# Shaping a helical minibinder against ribose 5-phosphate isomerase B

The target is ribose 5-phosphate isomerase B from an unclassified Candidatus Peregrinibacteria bacterium: MIYLGSDHAGLELKKLIQKHLQEKGEKEVDLGAFKIEPPTDYPEIAHEVAEKVVENQGSKGILVCGTGIGMCMAANKHAGVRGANCESKGTVEMSRKHNDSNVLCLGGRVLDTKTALEMVDTFLDTKFETEERHVRRVQKIEKPK

The starting binder, 63 residues long: VSERSAAEVVRDRITEAQQRYRERRRQNPHGSDAENDAIDREYDREISRLVDAYLRYRQAERQ

Modelled complex:
């Protein structure tokens, strides 16, 4: 299951991502926002998506705002969320391979649609490399001691 | 060489609008909050209209 969230600045890119996922046969749920007005406070949506990702093992989240940075910060307040704010396919791929990222944070005012959809595909199609060093490092992210 | 579908034409328009928006913001890096809000609102309305059109054409293509 893929949980989608955006503020007003990311709404339209999120809608394009949603259509793209539907066309690929991926199961997705859009948690909002649903209108460009009034402007929405991105942390509320980020928290809803983060909660769903934590509650549903194997699920992923995609968050879109103006730059993606604030969404990533808010989502990463949740234990078990590993949000990555990325601007390239290469960094998305590495976040999956090495960091087991489970929330992708995108900038709707920064990214071209083509780039964003390629990043989404990379996020969903790239597997975590379960080598001991990567597993150990992810565990230290989750337990800061 | 295939001619572009109506959905693909609109997708190209979306890309052009995104590029124009970023150029407008880049040309005014120290603009007032009011100026930037106006640029953002104009863009948000344009992109909303284009994305709605794209989704309608895309849906029609898949029926």
């Amino acid at each position: 299951m893929i949980y989608l969230g955006s503020d007003h600045a990311g709404l339209e890119l999120k809608k394009l991502i949603q259509k793209h996922l539907q066309e690929k046969g991926e199961k997705e749920v859009d948690l909002g926002a649903f209108k460009i007005e009034p402007p929405t406070d991105y942390p509320e949506i980020a928290h809803e998506v983060a909660e769903k990702v934590v509650e549903n093992q194997g699920s992923k989240g995609i968050l879109v705002c103006g730059t993606g940075i604030g969404m990533c910060m808010a989502a990463n307040k949740h234990a078990g969320v590993r949000g990555a704010n990325c601007e390239s396919k290469g960094t998305v791929e590495m976040s999956r391979k090495h960091n087991d990222s489970n929330v992708l944070c995108l900038g709707g005012r920064v990214l071209d649609t083509k780039t964003a959809l390629e990043m989404v595909d990379t996020f969903l199609d790239t597997k975590f490399e379960t080598e001991e060093r990567h597993v150990r490092r992810v565990q230290k992210i989750e337990k800061p001691k | 060489v295939s001619e572009r579908s109506a959905a693909e034409v609109v997708r190209d328009r979306i890309t052009e609008a995104q590029q124009r928006y970023r150029e407008r913001r880049r040309q005014n890096p120290h603009g007032s909050d009011a100026e930037n809000d106006a640029i953002d609102r104009e863009y948000d309305r344009e992109i909303s209209r284009l994305v709605d059109a794209y989704l309608r054409y895309r849906q029609a293509e898949r029926q």

The site includes a helical face of the target, bearing Glu12, Lys15, Leu16, Lys19 and Glu23, and a loop from Gly108 to Asp112 that leads into Thr113. The binder's first helix meets the loop region, while its second runs from target Arg109 along the helical face.

All structures and outcomes here are computed, and none is measured by assay. Swaps are always in the binder, and each candidate is compared with the baseline, the best design so far.

## The second helix and the helical face

What does Asp44Gly/Leu55Ala/Gln59Tyr do to the starting design?

Prediction: The effect is strongly negative, and no reliable pose emerges. Glycine cannot form Asp44's salt bridge to target Arg109, and alanine has little of Leu55's reach toward target Lys15 and Lys19. Gln59's hydrogen bond to that Lys19 is also at risk.

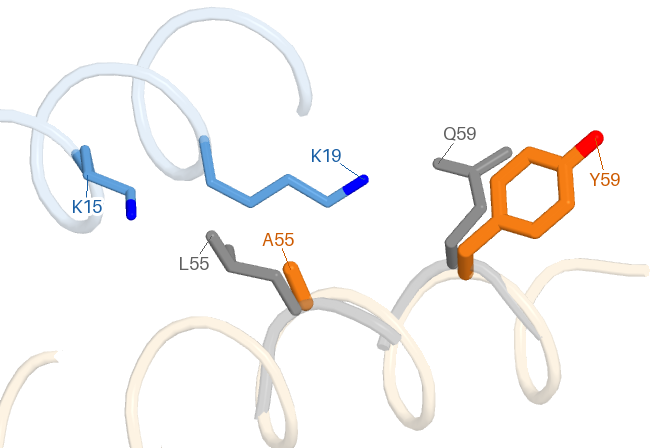
Leu55Ala and Gln59Tyr overlaid on the baseline pose near target Lys15 and Lys19, with old side chains gray, new ones orange and target residues blue. Only one of the repeated predictions is pictured each time, with dashes for its possible hydrogen bonds; some don't hold up in repeat predictions, and the text doesn't count them.

How does Glu16Arg/Arg24Glu/Ser48Asp/Leu55Phe fare?

Prediction: It scores far below the baseline, with its placement uncertain. Binder positions 16 and 24 have no steady contact to lose. Ser48, however, hydrogen-bonds to target Glu12, which would plausibly repel an aspartate, and phenylalanine may fit poorly in Leu55's place.

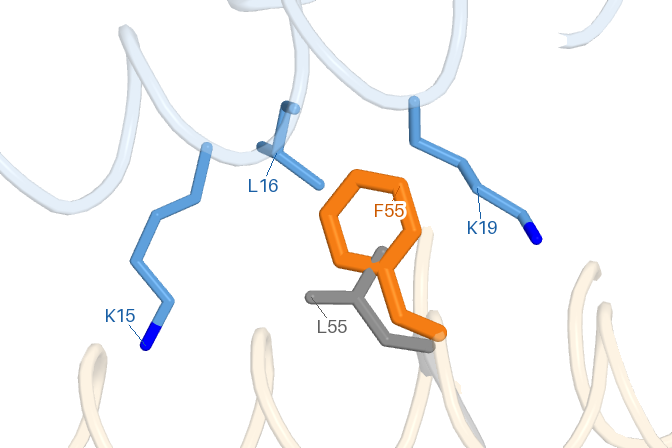
Leu55Phe overlaid on the baseline pose beside target Lys15, Leu16 and Lys19.

What about Arg45Lys/Ser48Arg/Leu55Thr?

Prediction: Binding is weaker. Arg48 lies against target Glu12 and Ile36 without the serine's hydrogen bond, and position 45 loses a marginal contact. The shorter Thr55 only grazes target Lys19, whose hydrogen bond from Gln59 disappears.

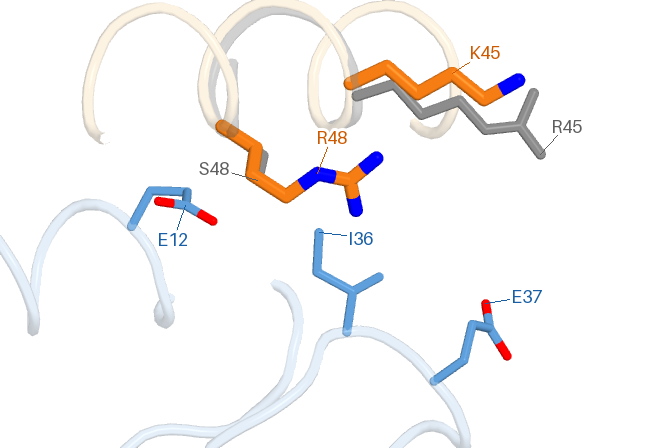
Ser48Arg and Arg45Lys with target Glu12, Ile36 and Glu37.

Where does Asp44Trp/Val51Arg/Asp52Tyr land?

Prediction: Far below the baseline, without a trustworthy pose. The acids that pair with target Arg109 and Lys15 become aromatics. Arginine may also be too long and polar for Val51's seat against target Glu12 and Leu16.

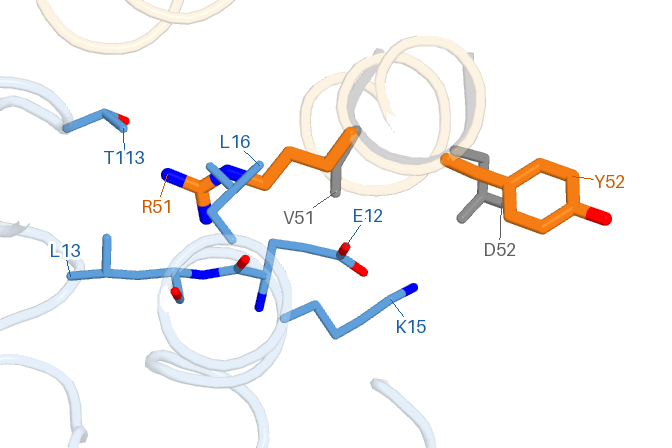
Val51Arg and Asp52Tyr overlaid on the baseline pose near target Glu12, Lys15 and Leu16.

And Asp40Gly/Val51Ile/Asp52Asn/Arg62Ser?

Prediction: Binding is much weaker, and the pose is unresolved. Isoleucine is a modest change at 51, but the other swaps remove charges that pair with target Arg109 and Lys15 and shorten the side chain resting on target Glu23.

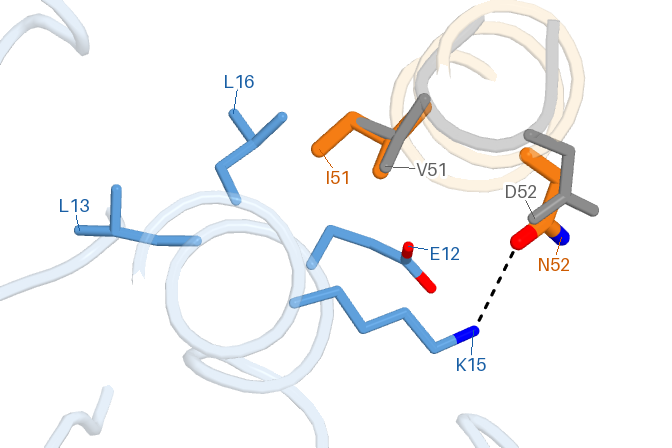
Val51Ile and Asp52Asn near target Glu12, Lys15 and Leu16.

## Around the target's loop

What follows from Asp40Leu/Ile47Val/Gln59Met?

Prediction: A large negative effect, with no dependable pose. Leucine cannot replace Asp40's salt bridge to target Arg109, and methionine is a poor substitute for Gln59's hydrogen bond. Valine also offers target Glu12 less surface than Ile47 does.

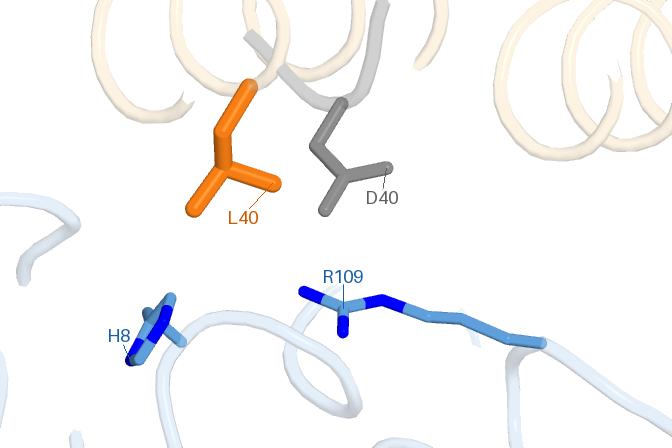
Asp40Leu with target His8 and Arg109.

How does Tyr21Phe/Asp40Lys/Gln59Ala compare?

Prediction: It scores far lower and finds no convincing placement. Binder Tyr21 and Asp40 both lie against target Arg109. Phenylalanine keeps the ring, but lysine likely turns attraction into repulsion, while Ala59 cannot hydrogen-bond to target Lys19.

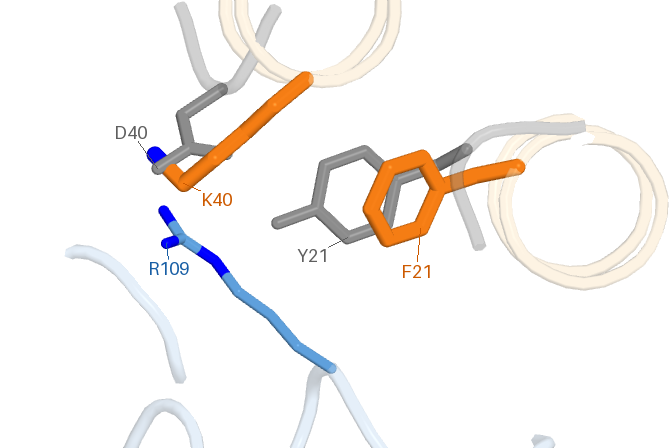
Asp40Lys and Tyr21Phe beside target Arg109.

What is the effect of Gln18Lys/Asp40Ser/Tyr54Lys?

Prediction: Strongly negative, leaving the pose in doubt. Gln18 hydrogen-bonds to target Thr113, including its backbone, and lysine can donate such bonds but not accept them. Asp40's charge and the Tyr54 ring covering target Leu16 go too.

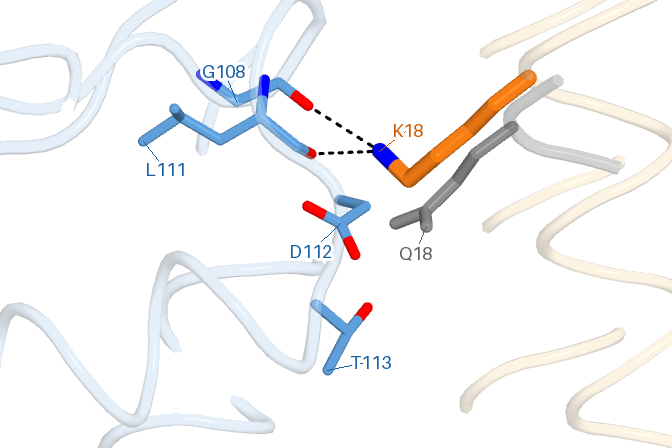
Gln18Lys near target Leu111, Asp112 and Thr113.

What happens with Gln18His/Asp44Glu/Arg62Met?

Prediction: Binding is much weaker, again with no reliable pose. Histidine stays polar and glutamate stays acidic, so the bonds to target Thr113 and Arg109 may depend on exact reach. Losing the arginine beside target Glu23 could also contribute.

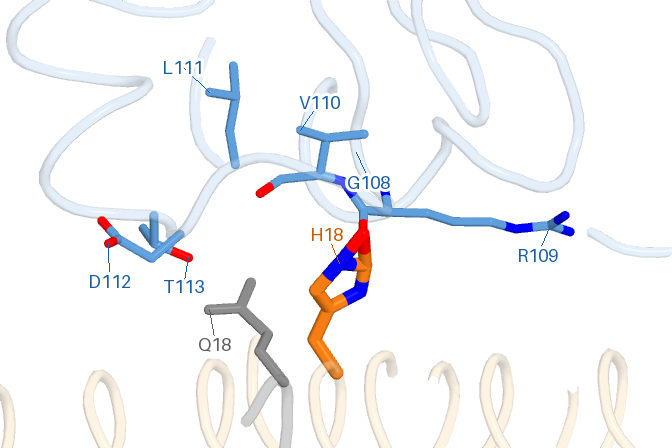
Gln18His beside target residues Gly108 to Thr113.

## Charges along both helices

How does Gln18Lys/Asp44Asn/Arg58Gln score?

Prediction: Far below the baseline, with no credible placement. Besides replacing the partner of target Thr113, it neutralizes Asp44 and Arg58, which form salt bridges with target Arg109 and Glu23 respectively.

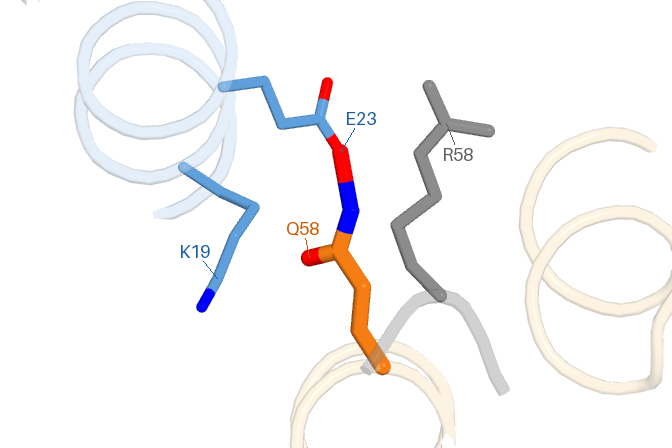
Arg58Gln with target Lys19 and Glu23.

What does Gln19Arg/Ile47Leu/Ser48Ala bring?

Prediction: Binding is stronger, and this becomes the baseline. Binder position 19, previously without a steady contact, forms a salt bridge with target Asp112. Leu47 and Ala48 still sit against target Glu12, though the serine's hydrogen bond is gone. Binder Asp52 loses both its bridge to target Lys15 and its unfavorable closeness to Glu12. The new charge pair may explain the gain, but no swap is tested alone.

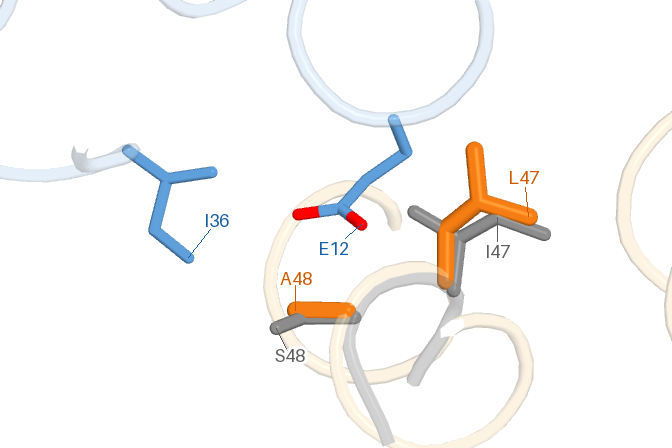
Ser48Ala and Ile47Leu with target Glu12 and Ile36.

What comes of Ala6Pro/Arg11Met/Glu23Ala/Gln59Asp?

Prediction: The effect is positive, and all these swaps carry forward. Asp59 replaces a hydrogen bond to target Lys19 with a salt bridge, and Met11 makes new contact with target Thr113. Binder positions 6 and 23 stay off the interface. Elsewhere, Arg19 settles against target Asp112, Arg22 hydrogen-bonds to the backbone of target Val110, and Arg62 pairs with target Glu23.

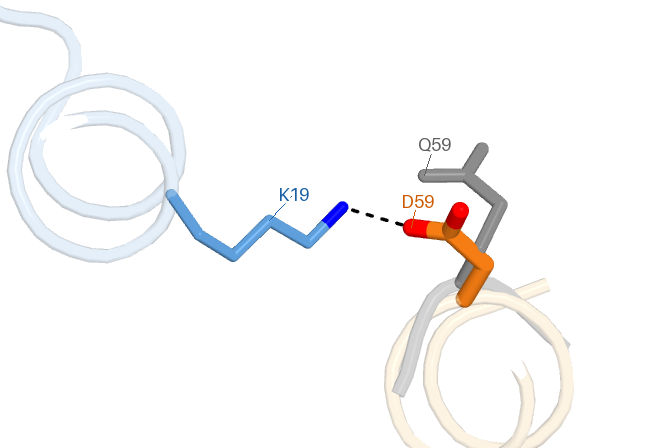
Gln59Asp beside target Lys19.

And Ala17Leu/Asp59Glu/Arg62Leu?

Prediction: Binding is about unchanged, so the baseline stays. Glu59 keeps the bridge to target Lys19, suggesting that either acid serves. Leu62 touches target Glu23 without the charge pairing, Leu17 has no steady contact, and Met11 adds one with target Lys114.

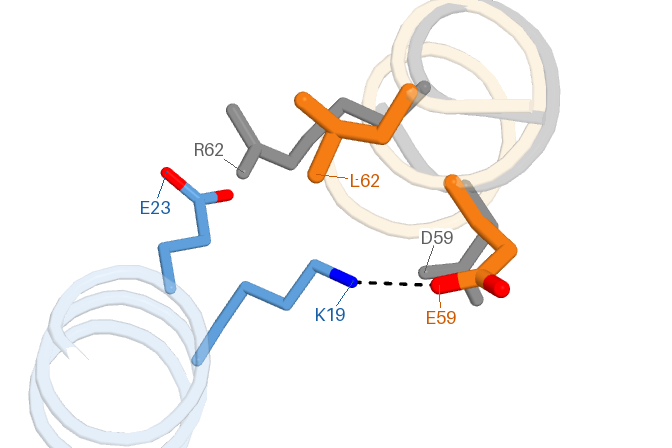
Arg62Leu and Asp59Glu with target Lys19 and Glu23.

Where does Val9Glu/Asp44Arg/Leu47Ile/Ala48Ser fall?

Prediction: It scores far below the baseline. Position 9 stays clear of the target, and 47 and 48 revert to their starting residues. The likeliest cause is Arg44, which puts positive charge beside target Arg109 in place of a salt bridge. Binder Arg25 also approaches that arginine, and Arg22 loses its hydrogen bond to the loop backbone.

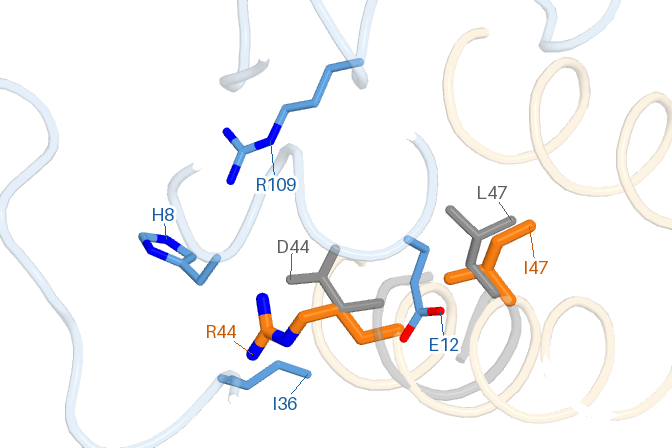
Asp44Arg and Leu47Ile near target His8, Glu12, Ile36 and Arg109.

## The binder's periphery and the loop contacts

What does Val1Gln/Val9Ile/Tyr43Phe do?

Prediction: It scores above the baseline and replaces it. Positions 1 and 9 have no steady target contact, and Phe43 only brushes target Gly108 and Arg109, as the tyrosine does. The contacts do not explain the gain.

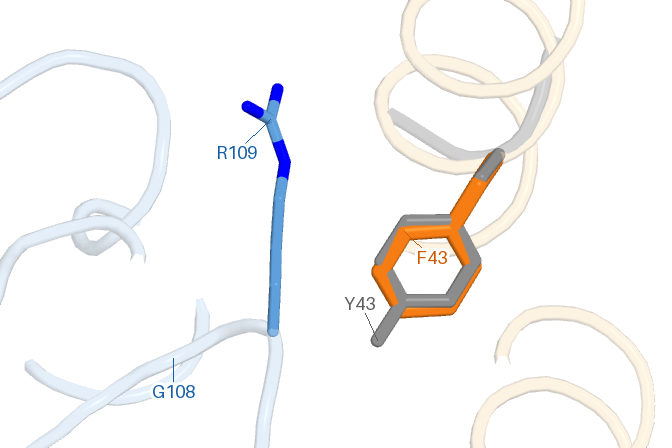
Tyr43Phe beside target Gly108 and Arg109.

How does Tyr21Arg/Asp40Thr/Ala48Tyr/Leu55Glu perform?

Prediction: Binding is much weaker, despite new contacts. Arg21 pairs with target Glu12, Glu55 pairs with target Lys15, and Tyr48 reaches target Leu11, Phe34 and Ile36. But Arg21 also brings like charge to target Arg109, Thr40 cannot form a salt bridge there, and Gln18 loses its bond to the backbone of target Thr113. Disturbing the loop contacts seems to outweigh the additions.

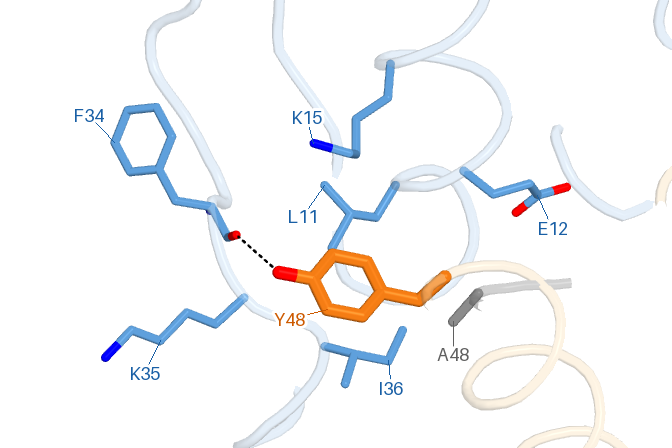
Ala48Tyr among target Leu11, Lys15, Phe34 and Ile36.

What about Glu3Pro/Asn36Leu/Arg62Leu?

Prediction: The effect is positive, giving a new baseline. Leu62 rests on target Glu23, as the arginine does in the preceding baseline, and positions 3 and 36 have no steady contact. The interface offers no clear reason, and Arg62Leu also appears in the earlier candidate that scores level.

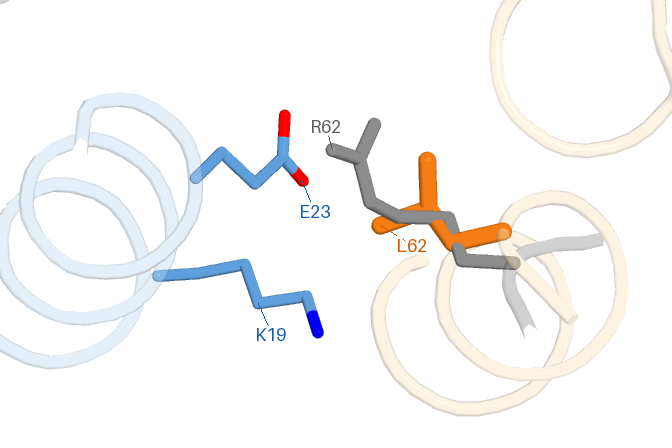
Arg62Leu with target Lys19 and Glu23.

What results from Arg22Asp/Phe43Tyr/Leu55Lys/Arg58Phe?

Prediction: It scores far lower, with no reliable pose. Arg22 bonds to target Val110 and Asp112, and the latter would probably repel an aspartate. Phe58 gives up the bridge to target Glu23, Lys55 puts like charge near target Lys19, and position 43 regains its hydroxyl.

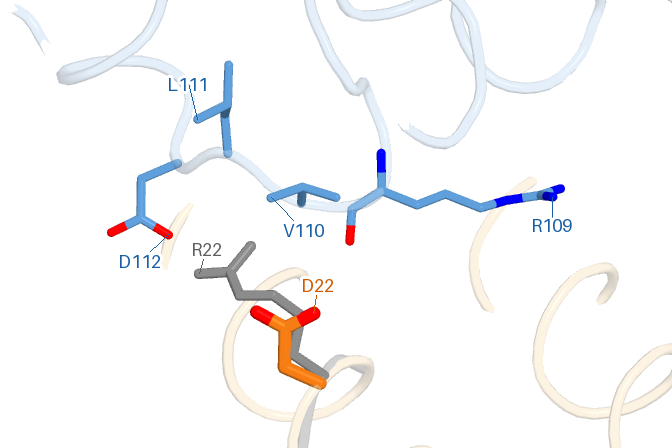
Arg22Asp overlaid on the baseline pose beside target residues Arg109 to Asp112.

How does Met11Ile/Asp40Gly/Phe43Tyr fare?

Prediction: Binding is weaker. Ile11 loses the methionine's contact with target Thr113. Tyr43 now lies against target Arg109 and the Gly40 backbone hydrogen-bonds to it, which apparently does not make up for that loss and Asp40's missing salt bridge.

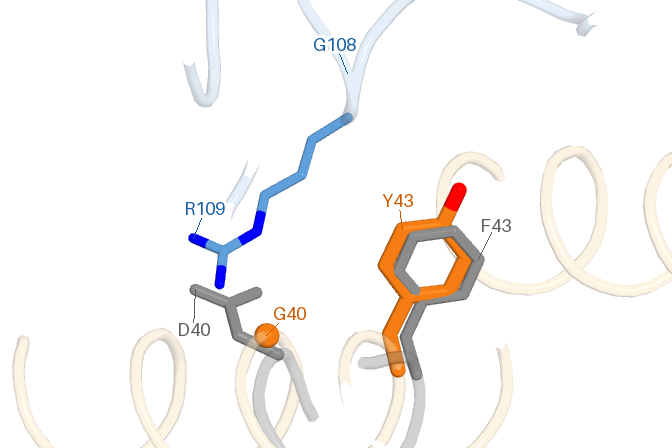
Asp40Gly and Phe43Tyr with target Gly108 and Arg109.

## The whole interface

The best design is the baseline reached with Glu3Pro/Asn36Leu/Arg62Leu. Its predicted binding is far stronger than the start's, and its interface is modelled with confidence: QSPRSPAEIVMDRITEAQRRYRARRRQNPHGSDAELDAIDREFDRELARLVDAYLRYRDAELQ

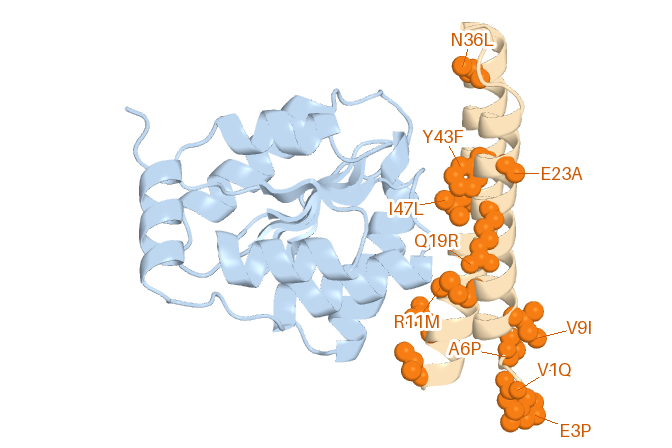
The final complex, with the target pale blue, the binder pale orange and side chains that differ from the start as orange spheres.

Because the swaps come in groups, each position's role is an inference. At the loop, the predictions favor binder Asp40 and Asp44, together with the Tyr21 ring, around target Arg109. Every candidate replacing either aspartate scores lower, even with glutamate at 44. They also favor arginines at binder positions 19 and 22 facing target Asp112, with Gln18 hydrogen-bonding to target Thr113 and Met11 resting against it.

Along the helical face, they favor nonpolar Leu47, Ala48 and Val51 over target Glu12, with Val51 and Tyr54 covering target Leu16. Target Lys19 suits Leu55 and an acid at 59, while target Glu23 suits Arg58 and accepts leucine at 62.

The predictions disfavor positive charge near target Arg109, acids facing target Glu12 or Asp112, bulky residues at binder position 48, and new contacts that come at the cost of the bonds to the loop.